The target is a bacterial YdhG-like domain-containing protein.

Target sequence: MTADEVDAYLALLEEPKKSTLEALRRSILEVVPDAQECISYGMPAFRVGGKVVAGFAAFTNHLAYLPHSGTVLADLGDALEDYEHTSGSLHFAVDQPLPDELVRRLVEAKLARLG

Starting nanobody, numbered sequentially along the chain: QWQLVESGGGLVQAGGSLRLSCTASGFSISDYIMGWYRQTAGNEREWVAFINPDGFAIYADSVKGRFTISRDNAKNTVYLQMNSLKPEDTAVYYCAAFDVDYAGYEHWGQGTPVTVSS

Co-folded model of the target and the binder:
């Protein structure tokens, strides 16, 4: 049921946003295959053990990866130097998927904080 | 400090319309995702609609086509236009604001009751 909500979110998007976020969705699930997909704060999110470990959203001129942590993006430092980011939102271009290795680092950094 | 204050709730007959308003004070909604939730007695809150800072909106399946969320950043206000109301829309409606840039920071209103009579 919660994956249906993420499907519905993605169905509202035009290309290339839709395909780019579908790639991110797939990349997150490769790291956390047992995650429960849901909508959190109106945005797709991924829960492990009841806690949100990753999310994403579409905006008019960019896409965002949401670590659901105030420190994950700062701790990745130089790995993010090609991307605009805030403490809670990593921005990327609507037609340029985040590399799978970067997504893995982002998700694993959040998981390490849950432990 | 900050507040979200809902208004516009009340009693309406099935098939009718209501417009809910939610006005923020103490912070600007311009950078927030705004949402409406609703809650019936004995149940968890369920989301109804969300709207991004740039106007992109999503709706729960149960309200799609009948409800419209909108925002007016100059008035620091978000709206929920509720048309073709059904008795199952009876609930307390809560406004919420979520700051995606500061990882889960959120504000909630006190709720405004809506009753739809058959």
């Amino acid at each position: 049921m919660t994956a249906d909500e993420v499907d519905a979110y993605l169905a509202l998007l035009e290309e290339p946003k839709k395909s780019t976020l579908e790639a991110l969705r797939r990349s997150i699930l490769e790291v956390v295959p047992d995650a429960q997909e849901c909508i959190s704060y109106g945005m797709p999110a991924f829960r492990v053990g009841g806690k949100v470990v990753a999310g994403f959203a579409a905006f008019t001129n960019h896409l965002a990866y949401l670590p659901h942590s105030g420190t994950v993006l700062a701790d990745l430092g130089d790995a993010l130097e090609d991307y605009e980011h805030t403490s809670g939102s990593l921005h990327f271009a609507v037609d340029q998927p985040l590399p799978d290795e970067l997504v893995r680092r982002l998700v694993e950094a959040k998981l390490a904080r849950l432990g | 400090q900050w507040q979200l204050v809902e208004s516009g709730g009340g009693l309406v007959q099935a098939g009718g319309s209501l417009r809910l308003s939610c006005t923020a004070s103490g912070f600007s909604i311009s950078d927030y995702i705004m949402g409406w939730y609703r809650q019936t007695a004995g149940n968890e809150r369920e989301w109804v609609a969300f709207i991004n800072p740039d106007g992109f909106a999503i709706y729960a399946d149960s309200v799609k086509g009948r409800f419209t969320i909108s925002r007016d950043n100059a008035k620091n206000t978000v709206y929920l236009q509720m048309n073709s109301l059904k008795p199952e829309d009876t609930a307390v409606y809560y406004c919420a604001a979520f700051d995606v840039d500061y990882a889960g920071y959120e504000h909630w209103g006190q709720g405004t009751p809506v009753t739809v009579s058959s």

Every structure and every effect on binding described here comes from a computational prediction, not a measurement.

The first trial makes three mutations in the binder: alanine 57 to tyrosine, aspartate 101 to tyrosine and glutamate 106 to isoleucine. The variant is predicted to bind more weakly than the starting design, which remains the current lead. Ala57 in CDR2 only grazes target Leu12, whereas in CDR3, Asp101 hydrogen-bonds to target Thr86 and Ser87, and Glu106 to target Tyr41. Removing these carboxylates may cost polar contacts, but the variant cannot be placed reliably on the target, and no single mutation can be blamed.

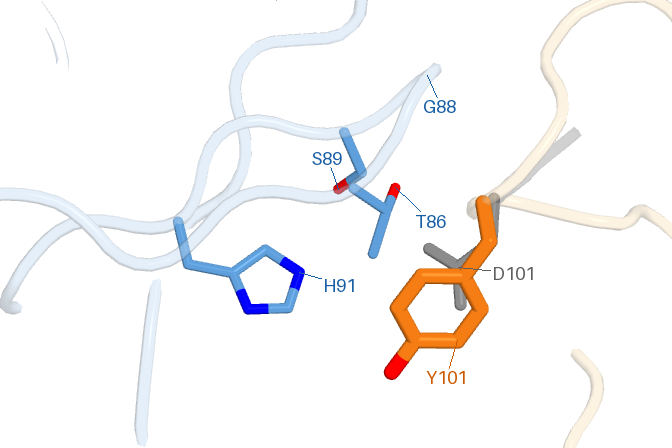
Aspartate 101 to tyrosine near target Thr86, Gly88, Ser89 and His91, with the old side chain gray, the new one orange and target residues blue. These views use one predicted model apiece and draw its polar contacts as dashes; only those that persist from model to model count as bonds in the text.

The second trial pairs phenylalanine 50 to leucine with aspartate 54 to leucine, both in CDR2. The predicted effect is strongly negative. In the current lead, Phe50 rests against target Tyr41 and Gly42, while Asp54 touches target Phe59 and hydrogen-bonds to the backbone and side chain of Thr60. A leucine side chain cannot form such bonds, which may partly explain why no dependable binding mode emerges.

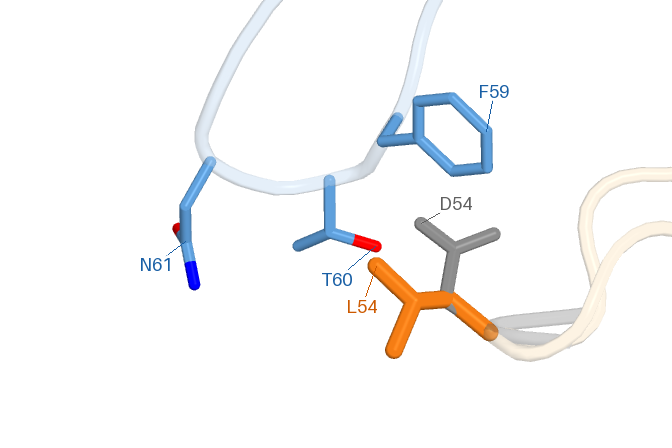
Aspartate 54 to leucine, overlaid on the earlier design's pose, with target Phe59, Thr60 and Asn61.

Phenylalanine 50 to leucine returns in the third trial, alongside aspartate 54 to threonine and aspartate 101 to tyrosine. By the model, this variant is far less likely to bind. The original residues meet three separate target loops, around Tyr41, Thr60 and Thr86, and with all three altered the binder's position becomes uncertain. Threonine can still hydrogen-bond, but its own effect is not separable here.

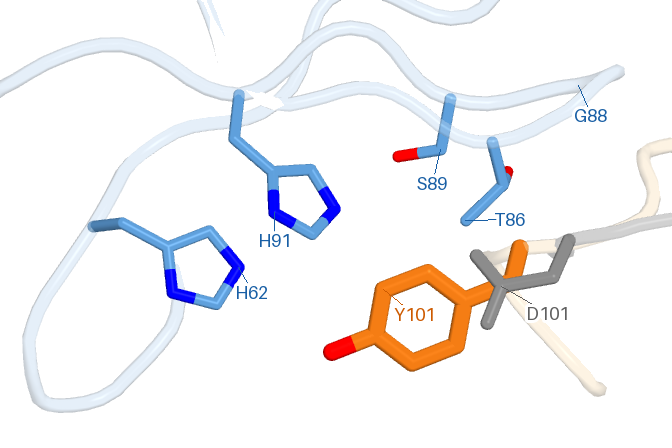
Aspartate 101 to tyrosine, with target His62, Thr86, Gly88, Ser89 and His91.

The fourth trial, phenylalanine 50 to asparagine, is predicted to be harmless but no improvement, so the current lead stands. Asn50 stays against target Gly42 and trades ring packing on Tyr41 for a hydrogen bond to its backbone. Binder Trp47 and Phe98 gain contacts with target Gly42 and Met43, respectively, and Asp101 bonds to target Thr86 through its backbone instead of its side chain. The new contacts plausibly compensate for the missing ring.

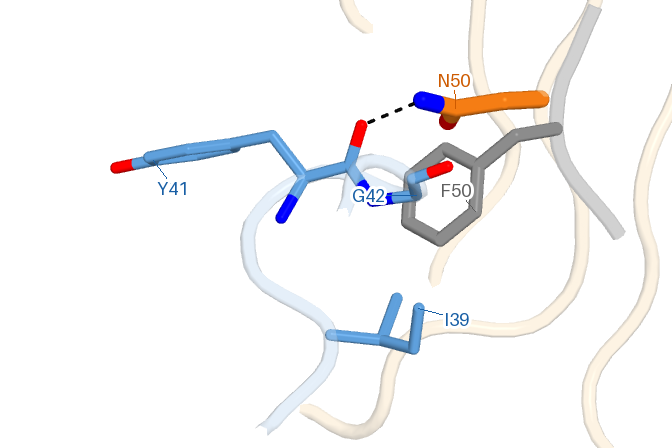
Phenylalanine 50 to asparagine, with target Ile39, Tyr41 and Gly42.

In the fifth trial, phenylalanine 98 to isoleucine in CDR3 leaves predicted binding about the same, and is not retained. Isoleucine lies against target Tyr41 as phenylalanine does, suggesting that a branched hydrophobic group can stand in for the ring. Elsewhere, binder Trp47 reaches target Met1, and the Asp101 backbone bonds to target Thr86, without net benefit.

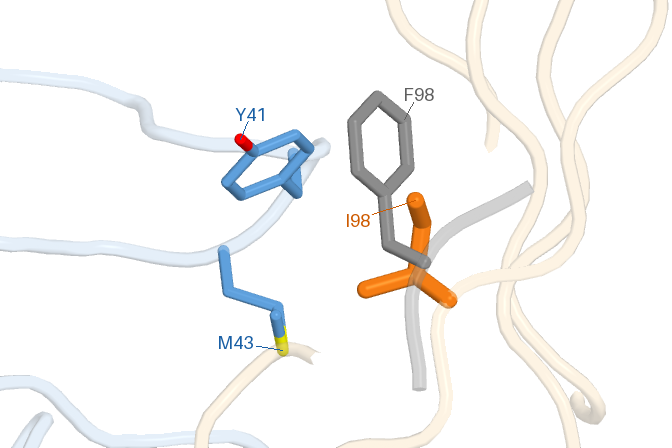
Phenylalanine 98 to isoleucine, with target Tyr41 and Met43.

The sixth trial changes phenylalanine 50 to arginine, and the nanobody is predicted to bind much more weakly. No well-defined complex remains. The surface that Phe50 covers, at target Tyr41 and Gly42, accepts a small neutral amide, but probably offers a long, charged side chain neither the room nor the countercharge it needs.

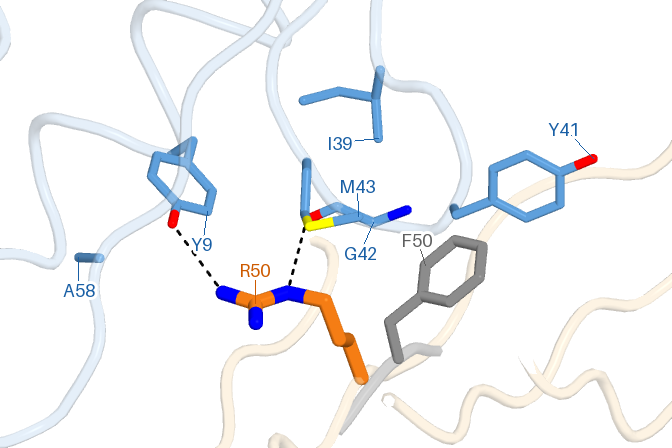
Phenylalanine 50 to arginine, with target Tyr9, Ile39, Tyr41, Gly42, Met43 and Ala58.

Aspartate 101 to proline, the seventh trial, is predicted to be very harmful. Asp101 uses its side chain to bond with target Thr86 and its backbone to bond with Ser87. Proline has neither a carboxylate nor a backbone amide hydrogen, and it restricts loop shape. Any of these differences could account for the model's failure to settle on a pose.

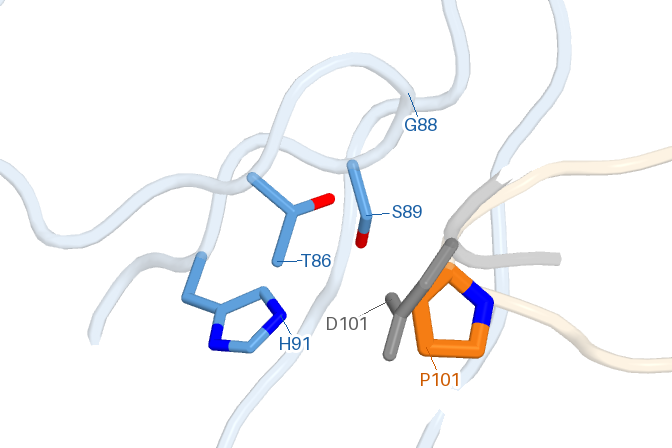
Aspartate 101 to proline, with target Thr86, Gly88, Ser89 and His91.

The eighth trial combines aspartate 54 to leucine, aspartate 101 to asparagine and glutamate 106 to aspartate. Binding becomes far less likely, by the model. The original side chains hydrogen-bond to target Thr60, Thr86 and Tyr41, respectively, and the variant's contacts cannot be assigned. Two mutations look conservative, yet one removes a charge and the other shortens a side chain; either, or Leu54, could be responsible.

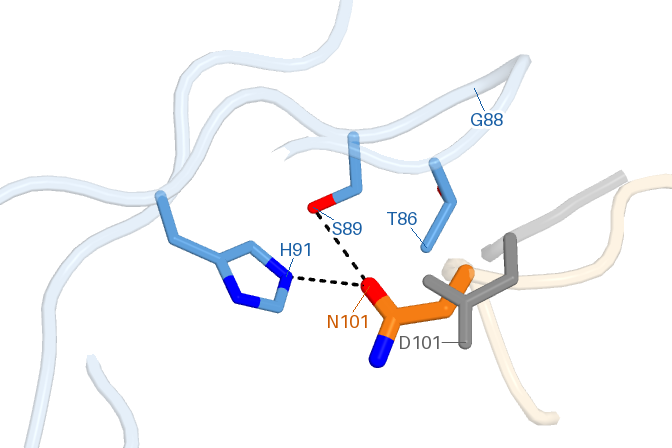
Aspartate 101 to asparagine, with target Thr86, Gly88, Ser89 and His91.

The ninth trial changes tyrosine 102 to valine in CDR3. This variant is predicted to bind more tightly and becomes the current lead. Both residues merely brush target Ser87, so direct contact does not explain the gain. Neighboring Asp101 switches from a side-chain to a backbone hydrogen bond with target Thr86, and Glu106 loses its packing against target Tyr41. The smaller, branched valine may act by adjusting the shape of the loop.

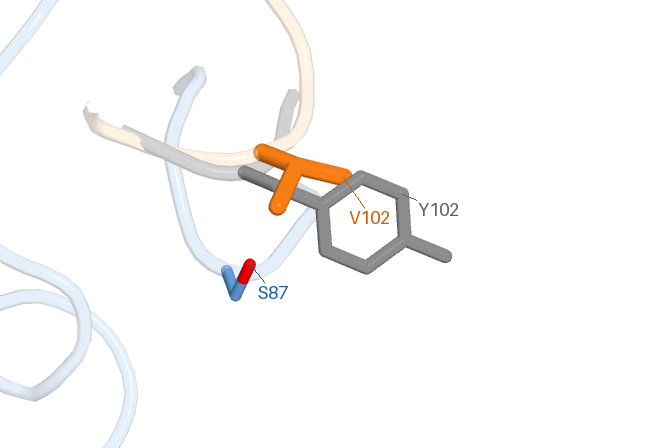
Tyrosine 102 to valine, with target Ser87.

With Val102 in place, the tenth trial introduces asparagine 52 to tyrosine in CDR2. Its predicted effect is large and negative. In the current lead, Asn52 makes only marginal contact with target Ala58 and Phe59, so there is little to lose directly. The bulkier ring may be hard to accommodate in this background, although the modelled complex is too uncertain to show it.

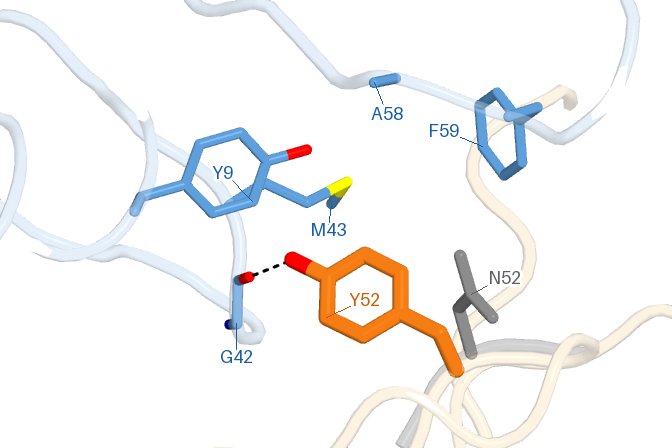
Asparagine 52 to tyrosine, with target Tyr9, Gly42, Met43, Ala58 and Phe59.

The eleventh trial joins aspartate 31 to asparagine, in CDR1, with asparagine 52 to tyrosine. The pair is predicted to bind much more weakly than the current lead. Asp31 has no persistent partner on the target, and neutralizing it does not restore a reliable pose to the nanobody carrying Tyr52.

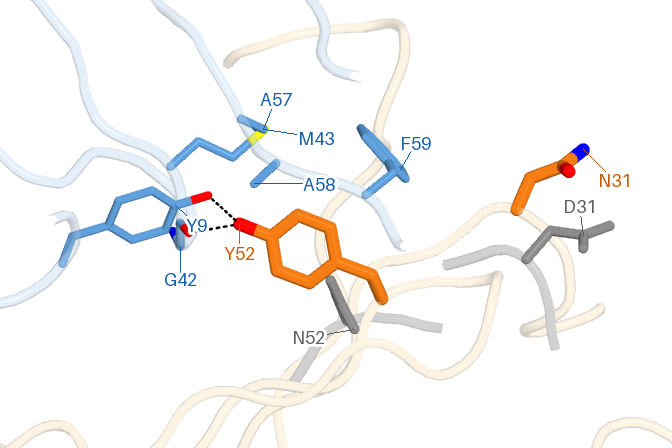
Asparagine 52 to tyrosine and aspartate 31 to asparagine, with target Tyr9, Gly42, Ala57 and Phe59.

In the twelfth trial, phenylalanine 50 to tyrosine is predicted to be severely harmful. Phe50 in the current lead contacts target Ile39, Tyr41 and Gly42. Tyr50 keeps the latter two but loses Ile39, and binder Ile58 loses its contact with target Gly42. Since the only addition is a hydroxyl, the site seems to tolerate little extra length or polarity at the tip of the ring.

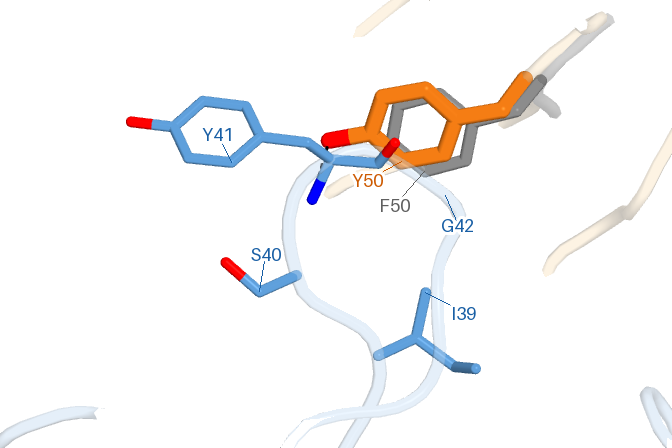
Phenylalanine 50 to tyrosine, with target Ile39, Ser40, Tyr41 and Gly42.

The thirteenth trial brings together aspartate 31 to asparagine, asparagine 52 to tyrosine and, in CDR3, glycine 104 to aspartate. The nanobody is predicted to bind far more tightly, and all three mutations enter the current lead. Where Asn52 scarcely reaches the target, Tyr52 lies against Tyr9, Gly42, Ala57 and Phe59, and hydrogen-bonds to Tyr9 and the Gly42 backbone. Both its ring and its hydroxyl thus find partners, although binder Ile58 loses contact with target Ile39.

Only Asp104 distinguishes this variant from that of the eleventh trial, so it is decisive in this background. Yet neither position 31 nor position 104 holds a stable target contact before or after mutation. Replacing a flexible glycine may favor a CDR3 shape that lets Tyr52 settle, but the contacts do not establish this, and Asp104 is not tested alone.

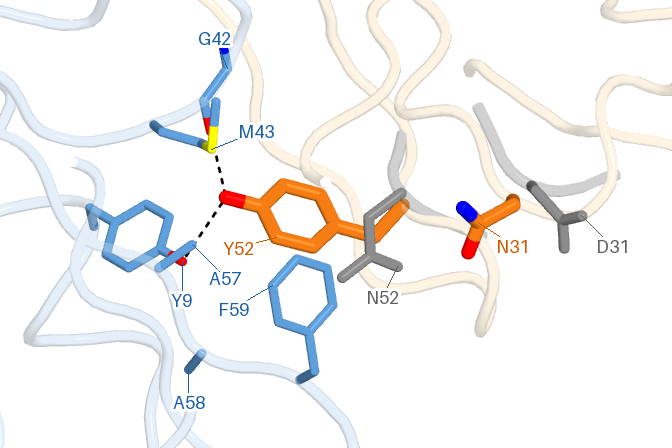
Asparagine 52 to tyrosine and aspartate 31 to asparagine, with target Tyr9, Gly42, Ala57 and Phe59.

The fourteenth trial mutates phenylalanine 98 to glutamate and valine 100 to asparagine, making the design much less likely to bind, by the model. In the current lead, Phe98 covers target Tyr41 and Met43, and Val100 meets target Phe59. Charged and polar groups are costly to bury against such largely nonpolar side chains, a likely reason that the variant finds no convincing placement, though the two effects cannot be separated.

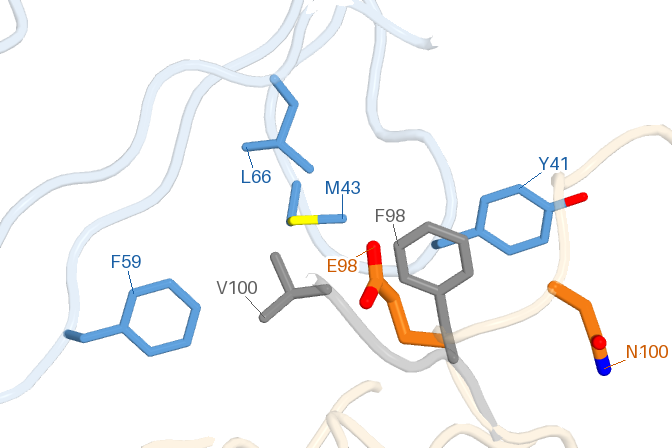
Valine 100 to asparagine and phenylalanine 98 to glutamate, overlaid on the earlier design's pose, with target Tyr41, Met43, Phe59 and Leu66.

Phenylalanine 56 to leucine and phenylalanine 98 to tyrosine make up the fifteenth trial. Together they are predicted to be helpful, and both are carried forward. In CDR2, Leu56 keeps the contact with Tyr9 on a target helix but gives up Leu12 and Leu13, while binder Ile58 picks up Leu12. Tyr98 preserves the packing against target Tyr41 and Met43, and the binder's framework Tyr37 now touches Tyr41 and hydrogen-bonds to its backbone. The gain may come from these neighboring contacts, and neither mutation can be credited alone.

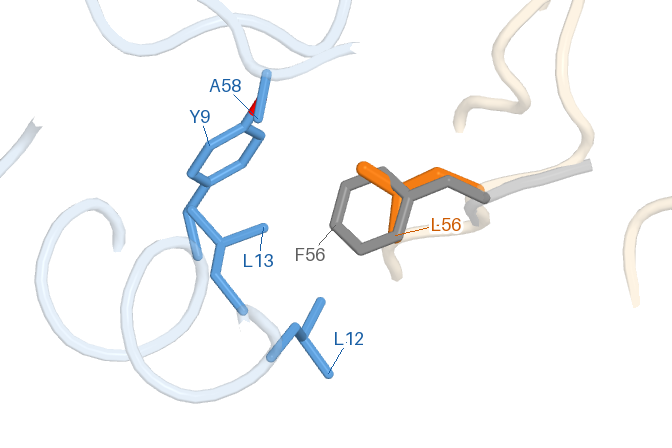
Phenylalanine 56 to leucine, with target Tyr9, Leu12, Leu13 and Ala58.

The sixteenth trial changes aspartate 101 to threonine, with a strongly negative predicted effect. In the current lead, Asp101 rests against target Thr86 and uses its backbone to hydrogen-bond with Thr86 and Gly88. Threonine could in principle keep those bonds, yet the model yields no trustworthy complex. The shape or charge of aspartate may therefore help to hold this backbone in position.

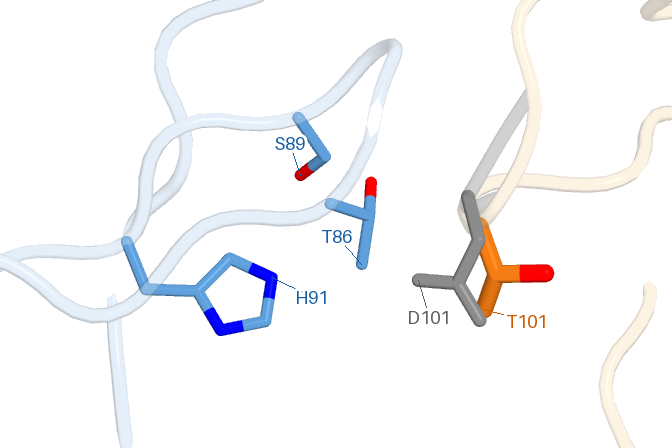
Aspartate 101 to threonine, with target Thr86, Ser89 and His91.

The best design overall is that of the fifteenth trial, which is predicted to bind far more tightly than the start. It differs by Asn31, Tyr52, Leu56, Tyr98, Val102 and Asp104.

Final sequence: QWQLVESGGGLVQAGGSLRLSCTASGFSISNYIMGWYRQTAGNEREWVAFIYPDGLAIYADSVKGRFTISRDNAKNTVYLQMNSLKPEDTAVYYCAAYDVDVADYEHWGQGTPVTVSS

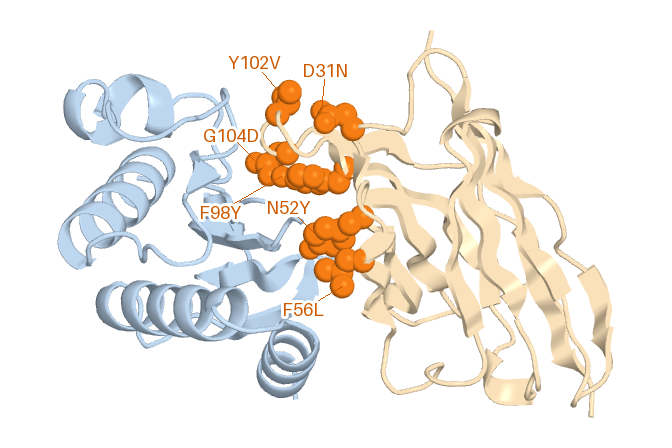
The whole final complex, with the target pale blue, the binder pale orange and the side chains that differ from the start as orange spheres.

The predictions favor a binder that surrounds target Tyr41 and covers the nonpolar surface at Met43 and Phe59. In the best design, binder Tyr37, Phe50, Ala96, Tyr98, Glu106 and Trp108 gather around Tyr41, with hydrogen bonds from Tyr37, Glu106 and Trp108. Position 98 suits an aromatic or branched hydrophobic side chain, and nonpolar Ile33 and Val100 meet target Met43 and Phe59. Hydrophobic residues at binder positions 56 and 58 cover the helix bearing target Tyr9. Tyrosine at 52 bridges that helix and the Gly42 loop, but is favored only in designs that also carry Asp104, which in the final complex hydrogen-bonds to target His68.

At the polar loops, the predictions favor keeping binder Asp101 against target Thr86 and Gly88, with valine rather than tyrosine beside it at 102. They also support retaining Asp54 against target Thr60, and Glu106 against Tyr41, although that evidence comes only from combined mutations. They disfavor arginine or tyrosine at 50, where phenylalanine or asparagine serves, proline or threonine at 101, and polar replacements made together at 98 and 100.